Mutating a nanobody against a short-chain dehydrogenase/reductase

The surface that the nanobody covered was a largely hydrophobic patch of helices with an exposed β-strand between them. It belonged to a short-chain dehydrogenase/reductase (SDR) from the Terrabacteria group, and the sequence used may be only one domain of that protein. All structures and outcomes here came from computation, and no affinity was measured.

Target sequence: MGDGRAGAISVFTESLAAELAPLHITVNAIDPGATDSGWMSEEVKNALLPRFPMGRIGLPEDAARLIAFLASDDGQWITGEIIHSRGGF

Starting nanobody: QVQLQESGGGLVQAGGSLRLSCAASGSTFGIQAMGWYRQAPGKEREFVAGIRRSGRTDYADSVKGRFTISRDNDTVYLQMNSLKPEDTAVYYCAAAVRQPGSSRSVILYWGQGTQVTVSS

The predicted pose of the binder on its target:
Amino acid sequence: MGDGRAGAISVFTESLAAELAPLHITVNAIDPGATDSGWMSEEVKNALLPRFPMGRIGLPEDAARLIAFLASDDGQWITGEIIHSRGGF
Amino acid sequence: QVQLQESGGGLVQAGGSLRLSCAASGSTFGIQAMGWYRQAPGKEREFVAGIRRSGRTDYADSVKGRFTISRDNDTVYLQMNSLKPEDTAVYYCAAAVRQPGSSRSVILYWGQGTQVTVSS
Repeated sequence: MGDGRAGAISVFTESLAAELAPLHITVNAIDPGATDSGWMSEEVKNALLPRFPMGRIGLPEDAARLIAFLASDDGQWITGEIIHSRGGF
Repeated sequence: QVQLQESGGGLVQAGGSLRLSCAASGSTFGIQAMGWYRQAPGKEREFVAGIRRSGRTDYADSVKGRFTISRDNDTVYLQMNSLKPEDTAVYYCAAAVRQPGSSRSVILYWGQGTQVTVSS
């Protein structure tokens, strides 16, 4: 049964995943956190960098690789998930 | 690629109404569902309302009876009535998009957000 919990970020993702699972279609959301797609000034980068424990700011490629993995045969058991791809941020 | 463009945010007094729009463009064939999330300062992003390709709608309990989601082609709308100060947040359009080449993976994406401020 859907539990009726309001407001959780996962609620819609989990519900849609349950609907599509009999068709063997997975549903996931990716939270990439702060990502430099070309918009960040040096001042913004310098402010954010200390908060990234891996020593770099995230790039669009970091999320794109995860999306490719989720779409591959290796990702077909992962569904209904919110995956935080934030480099530890 | 799917691009989402939100509009319709603004400042409104409590008890008032506002209508948000989100237009999806690009490779929209794969869209399985669209909806709205919101995030207030200092809080986690939360689900507000969703509409599936089938027409099924879902609402968070806190907005049921006050908010209505609807769709016209690749544009979704959120009619927000009886607004309360606690509805103040950045509202994000979201789309669940079936990935090309896989056909078996759907990824949920968010837009840039539009500010809604409800004054008392």

Residues are numbered sequentially along each chain, without an antibody numbering scheme. In the starting model, the binder's CDR3 paired with the target strand at Thr26 and Asn28 and reached the target helix bearing Ile67 and Ala71. CDR1, CDR2 and framework residues lay against a second target helix, which presented Ile9, Phe12, Ser15, Leu16 and Glu19. In each round, a script made one mutation in the incumbent, the best design so far, and the two were compared.

(1) Leu108→Met, in CDR3, improved predicted binding. Leucine had rested on the target's Ala29 and formed a backbone hydrogen bond with Asn28. Methionine kept both, reached Phe12 and extended the backbone pairing to Ile30. The binder's Arg52 also gained contact with Phe12, and its Ile107 with Ile30. An unbranched, flexible side chain probably fitted between helix and strand while letting the backbones lie close. The mutant became the incumbent.

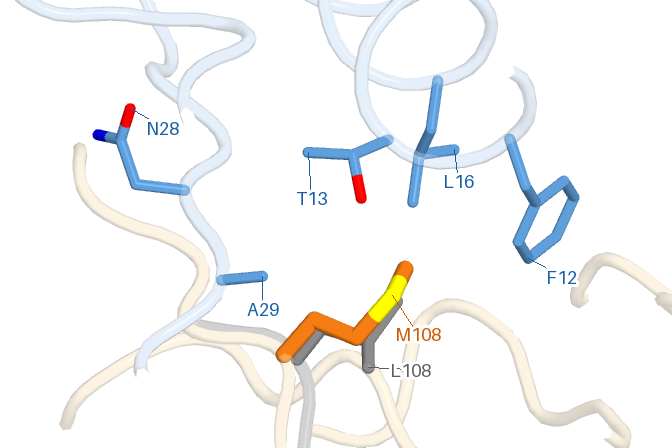
Leu108→Met beside target Phe12, Asn28 and Ala29, with the old side chain in gray, the new one in orange and target residues in blue. Here and below, any dashes link polar atoms that lie close in one sampled model; some don't hold up in repeat predictions, and the text doesn't count them.

(2) Ser105→Gln, also in CDR3, was computed to be unfavorable. Glutamine retained serine's contact with the target's Ala71 and added a hydrogen bond to the backbone of Ile67, but the binder's Gln99 lost its packing against Ile67. The new bond apparently did not repay the disturbance caused by a longer side chain, and Ser105 stayed.

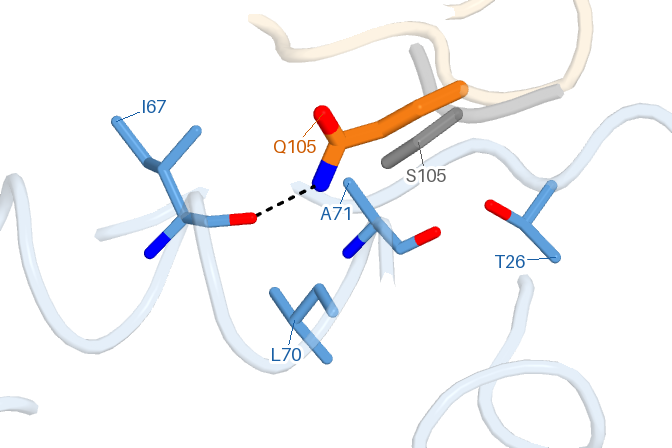
Ser105→Gln near target Ile67, Leu70 and Ala71.

(3) With Met108→Phe, predicted binding was reduced. The ring touched more of the target, adding Thr13, Leu16 and Val27 to Phe12 and Ala29. However, the backbone bond to Ile30 disappeared, and the binder's Arg52 and Ile107 lost contact with Leu16 and Ile30, respectively. The rigid ring seemed to gain its contacts at the expense of its neighbors, so methionine was retained.

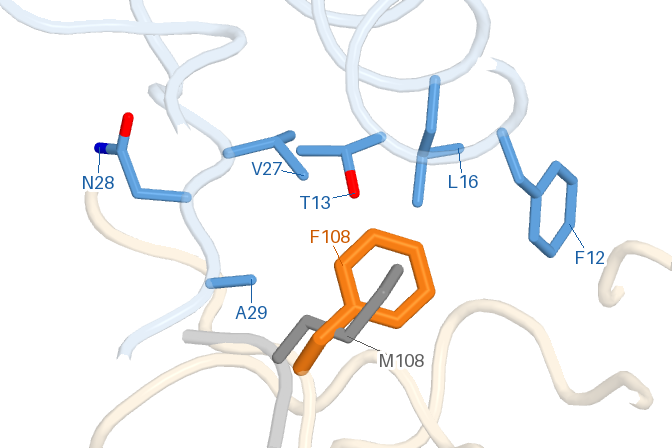
Met108→Phe among target Phe12, Thr13, Leu16, Val27 and Ala29.

(4) Met108→Ser gave a large predicted loss. Serine preserved the contacts with the target's Asn28 and Ala29 but neither reached Phe12 nor paired with Ile30, and the binder's Arg52 also came away from Phe12. A small polar group presumably left this hydrophobic space underfilled. Of the residues tried here, methionine appeared to offer the best balance of bulk and flexibility, and it remained.

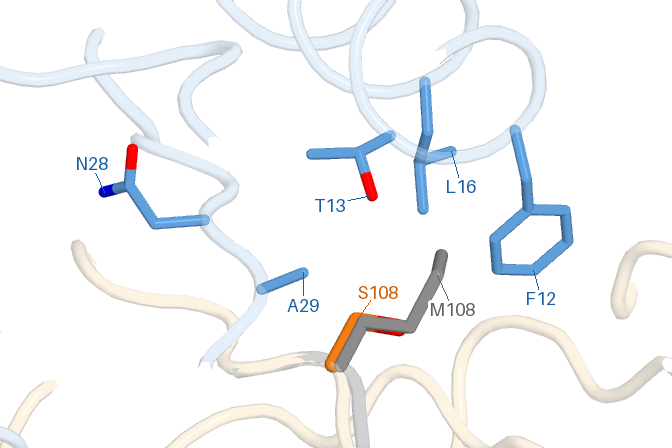
Met108→Ser with target Phe12, Asn28 and Ala29.

(5) Tyr109→Phe, at the end of CDR3, was predicted to stabilize the complex. Tyrosine had only grazed the target's Ile30, whereas phenylalanine lay against Ile67. A hydroxyl is costly to bury without a hydrogen-bonding partner, and removing it may have let the ring settle onto this nonpolar surface. The new incumbent carried Leu108→Met/Tyr109→Phe.

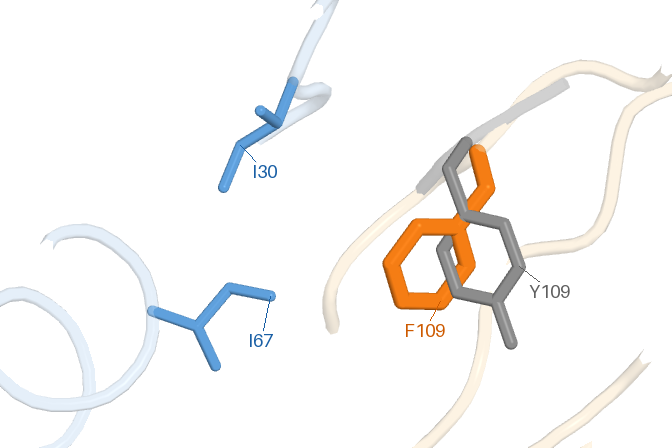
Tyr109→Phe next to target Ile30 and Ile67.

(6) The predicted effect of Phe109→Ile was strongly negative. Isoleucine gave up the packing on the target's Ile67 and found no lasting contact in its place. Both flanking binder residues suffered: Met108 lost its backbone bond to Ile30, and Trp110 left Ala29 and Asp31. Hydrophobicity alone was evidently insufficient, and the reach and flat shape of a ring probably supported this whole segment. Phe109 was kept.

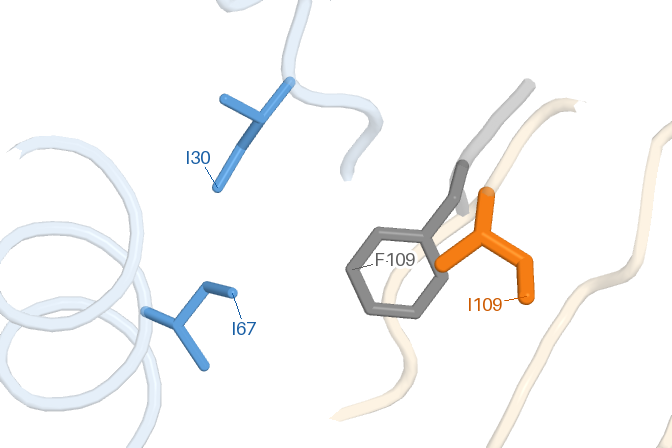
Phe109→Ile next to target Ile30 and Ile67.

(7) Ser105→Lys was predicted to destabilize the complex. Lysine still touched the target's Ala71 and donated a hydrogen bond to the backbone of Ser72. The binder's Arg104 gained contact with Ile25 but lost a hydrogen bond to Thr26, and Gln99 again parted from Ile67. Like glutamine, lysine made a new bond while rearranging the loop, which suggested that compact serine suited the position better. The incumbent stood.

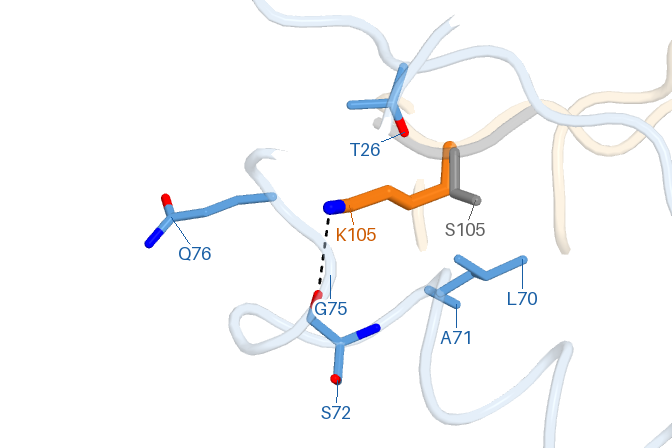
Ser105→Lys near target Thr26, Ala71 and Ser72.

(8) Val106→Phe, in the paired stretch of CDR3, lowered predicted binding. Phenylalanine kept valine's backbone bonds to the target's Thr26 and Asn28 and its packing on Val27, and it also reached Ile25. In the framework, the binder's Tyr37 gained a hydrogen bond to the backbone of Ile9. These contacts did not explain the loss, although β-branched valine is generally well suited to a strand. The mutation was dropped.

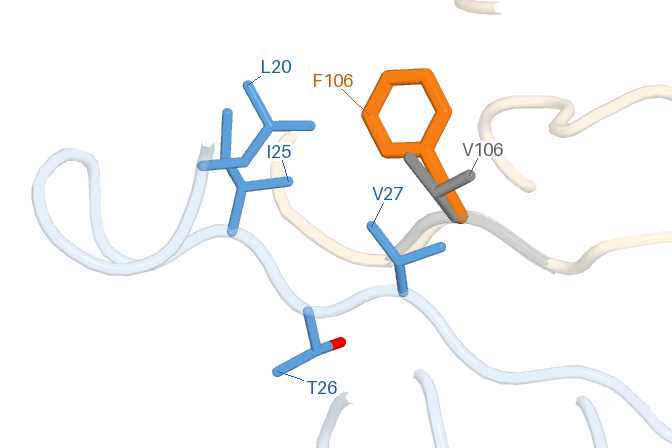
Val106→Phe beside target Leu20, Ile25 and Val27.

(9) Arg52→Thr, in CDR2, produced a predicted loss. Arginine had lain along the target's Phe12, Ser15 and Leu16, hydrogen-bonding to Ser15 and forming a salt bridge with Glu19. Threonine touched only Phe12. The binder's Arg56 took over both polar interactions, which may have softened the loss, but it did not replace the packing along the helix. Arg52 was retained.

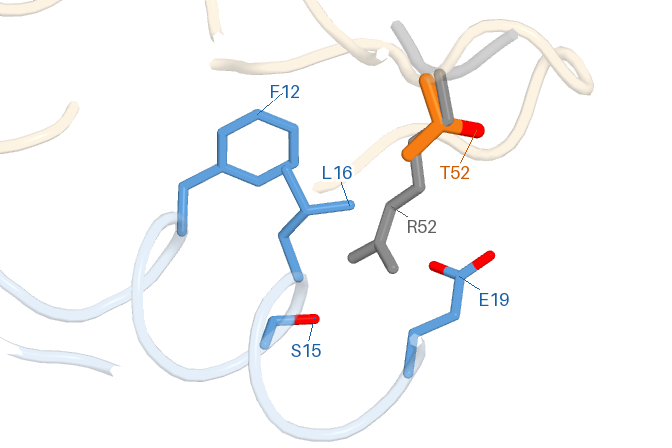
Arg52→Thr against target Phe12, Ser15, Leu16 and Glu19.

(10) Ile107→Leu, in CDR3, sharply reduced predicted binding. Isoleucine had fitted against the target's Ile30, Ile67 and Leu70; leucine kept Ile30 and Ile67 but exchanged Leu70 for Asn28. The binder's Met108 lost its backbone bond to Ile30 and Trp110 lost contact with Asp31, although Tyr37 gained a bond to the Ile9 backbone. Because the two residues are isomers, the likely cause was shape: moving the branch point seemed to unseat the end of the paired strand. Isoleucine stayed.

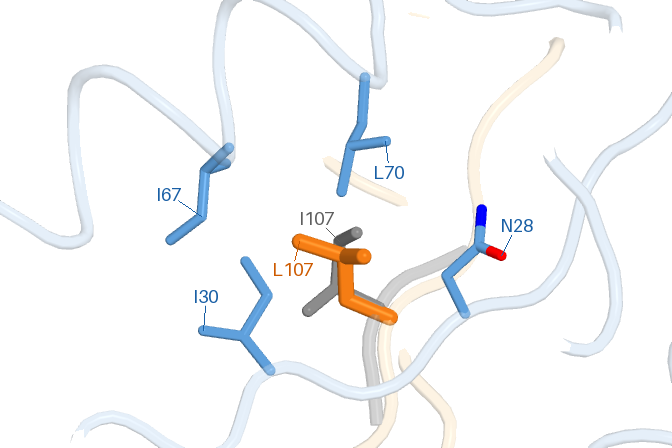
Ile107→Leu among target Asn28, Ile30, Ile67 and Leu70.

(11) Gly50→Ala, in CDR2, left predicted binding essentially unchanged. The added methyl group turned a marginal contact with the target's Phe12 into steady packing. Elsewhere, the binder's Arg98 gained contact with Ile25, while Arg52 no longer packed against Ser15. These small shifts may have offset one another, and the mutation was not carried forward.

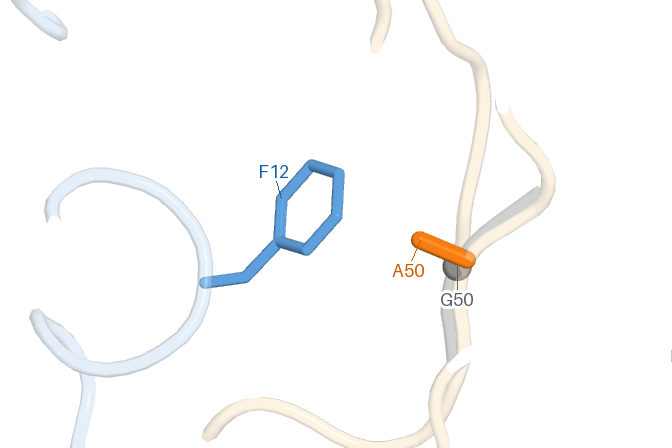
Gly50→Ala beside target Phe12.

(12) Ala33→Glu, in CDR1, was computed to be highly unfavorable. Glutamate touched the target's Phe12, as alanine had, and the binder's Tyr37 now did so too. However, Arg52 lost its packing on Phe12 and Ser15, and Trp110 lost Ile9. A larger, negatively charged group beside the aromatic ring was probably both crowded and poorly solvated. Ala33 remained.

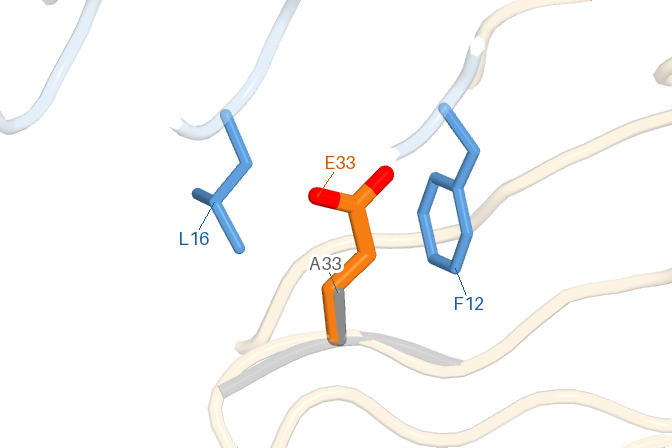
Ala33→Glu near target Phe12 and Leu16.

(13) For Arg52→Ala, the predicted loss was large. Alanine kept none of arginine's contacts with the target helix. The binder's Arg56 formed a salt bridge with Glu19 and Tyr37 bonded to the Ile9 backbone, yet neither rescued the design. A nearby positive charge thus seemed a poor substitute for a side chain that also covered the helix, and the incumbent was kept.

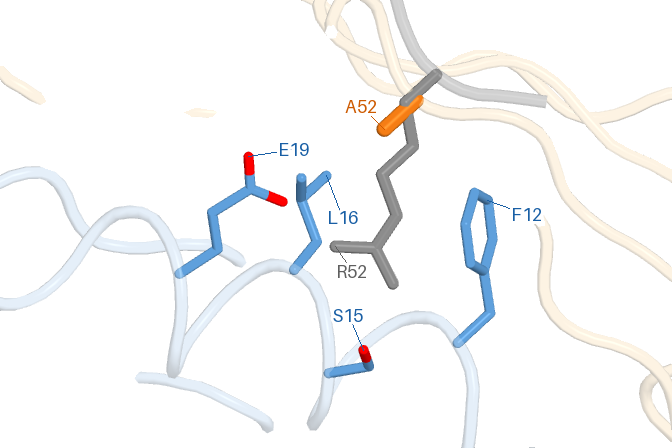
Arg52→Ala facing target Phe12, Ser15, Leu16 and Glu19.

(14) Arg52→Lys had a negative predicted effect. Lysine reproduced the salt bridge with the target's Glu19, the hydrogen bond to Ser15 and the packing on Phe12 and Leu16, and the binder's Tyr37 again bonded to the Ile9 backbone. Only the packing against Ser15 was missing. Arginine's broad, flat guanidinium group may have covered this surface better than a compact amino group, and arginine stayed.

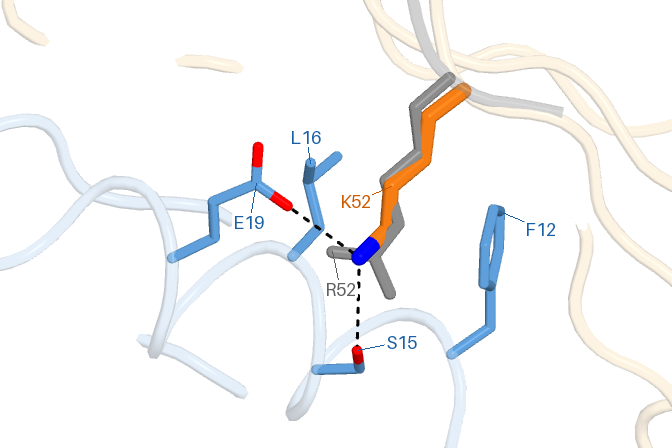
Arg52→Lys alongside target Phe12, Ser15, Leu16 and Glu19.

(15) Arg52→Ser was predicted to destabilize the complex substantially. Serine made no persistent contact with the target, and no other binder residue took over the interactions with Ser15 or Glu19. Although it could hydrogen-bond in principle, it was presumably too short to do so here. The mutant was discarded.

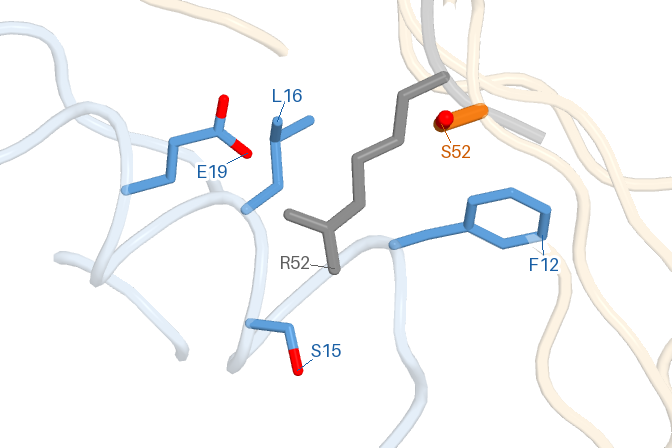
Arg52→Ser opposite target Phe12, Ser15, Leu16 and Glu19.

(16) Predicted binding fell with Arg104→Leu, in CDR3. Leucine packed against the target's Ile25 and preserved the backbone pairing with Thr26, but a further hydrogen bond from the binder's backbone to Thr26 was lost. The binder's Ser103 gained contacts with Asp73 and Gln76, while the packing of Arg52 shifted from Ser15 to Glu19. The lost bond may have mattered, though these mixed changes gave no clear explanation. Arg104 was retained.

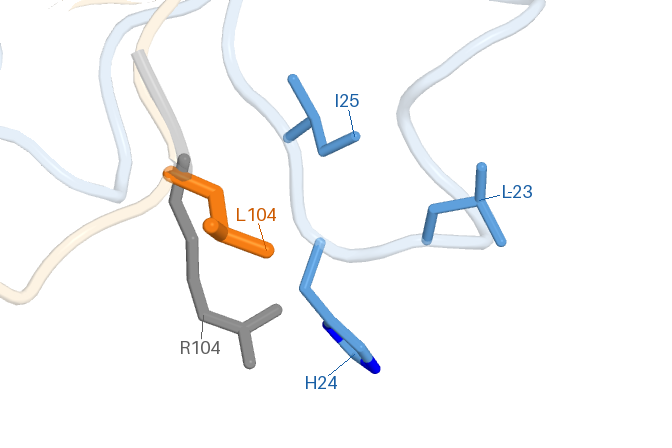
Arg104→Leu near target Leu23, His24 and Ile25.

(17) Arg52→Leu greatly reduced predicted binding. Leucine touched only the target's Phe12 and could offer no polar group to Ser15 or Glu19. As in the alanine mutant, the binder's Arg56 paired with Glu19 and Tyr37 bonded to the Ile9 backbone. Threonine had also touched only Phe12 but fared less badly, perhaps because Arg56 then bonded to Ser15 as well. The incumbent was unchanged.

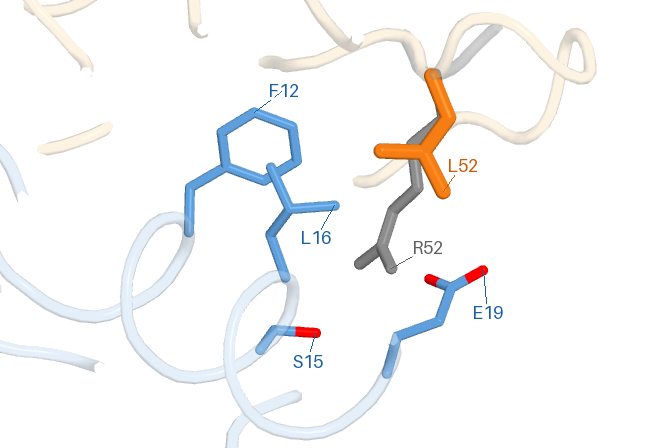
Arg52→Leu against target Phe12, Ser15, Leu16 and Glu19.

The best design overall was the double mutant Leu108→Met/Tyr109→Phe from round 5. Its predicted binding was greatly improved over that of the starting nanobody, and its interface was modelled with confidence.

Final nanobody: QVQLQESGGGLVQAGGSLRLSCAASGSTFGIQAMGWYRQAPGKEREFVAGIRRSGRTDYADSVKGRFTISRDNDTVYLQMNSLKPEDTAVYYCAAAVRQPGSSRSVIMFWGQGTQVTVSS

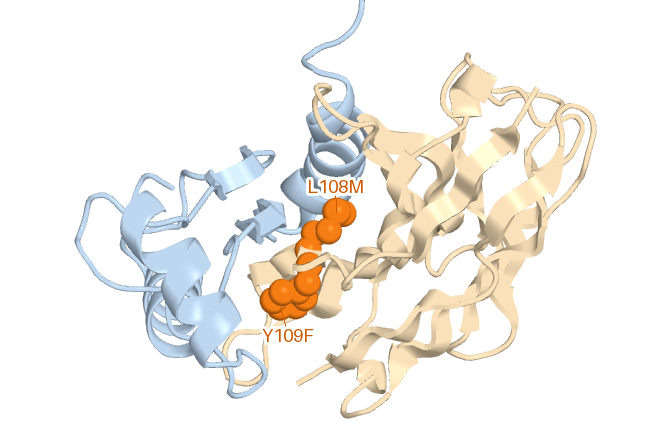
The whole final complex, with the target in pale blue, the binder in pale orange and the side chains of Met108 and Phe109 as orange spheres.

The predictions favored a binder whose CDR3 paired closely with the target strand at Thr26, Asn28 and Ile30, through the backbones of Arg104, Val106 and Met108. Along this stretch, shape appeared to matter as much as hydrophobicity. The preferred side chains were β-branched valine at 106, isoleucine at 107 against the target's Ile30, Ile67 and Leu70, flexible methionine at 108 against Phe12 and Ala29, and a nonpolar ring at 109 against Ile67. Arginine was preferred to leucine at 104, and serine to longer residues at 105.

On the helix bearing the target's Phe12, the predictions favored arginine at binder position 52, where it combined packing with polar bonds to Ser15 and Glu19 and outperformed every replacement tried. Small residues suited positions 33 and 50. The framework residues Tyr37, Arg45, Glu46, Phe47 and Trp110 completed the cover from the target's Ala8 to Phe12 but were never varied. The changes to avoid were a negative charge at 33, short or purely nonpolar residues at 52, altered branching at 107, a small polar residue at 108, loss of the ring at 109, and extra bulk at 105, 106 or 108, where new contacts did not bring a predicted gain.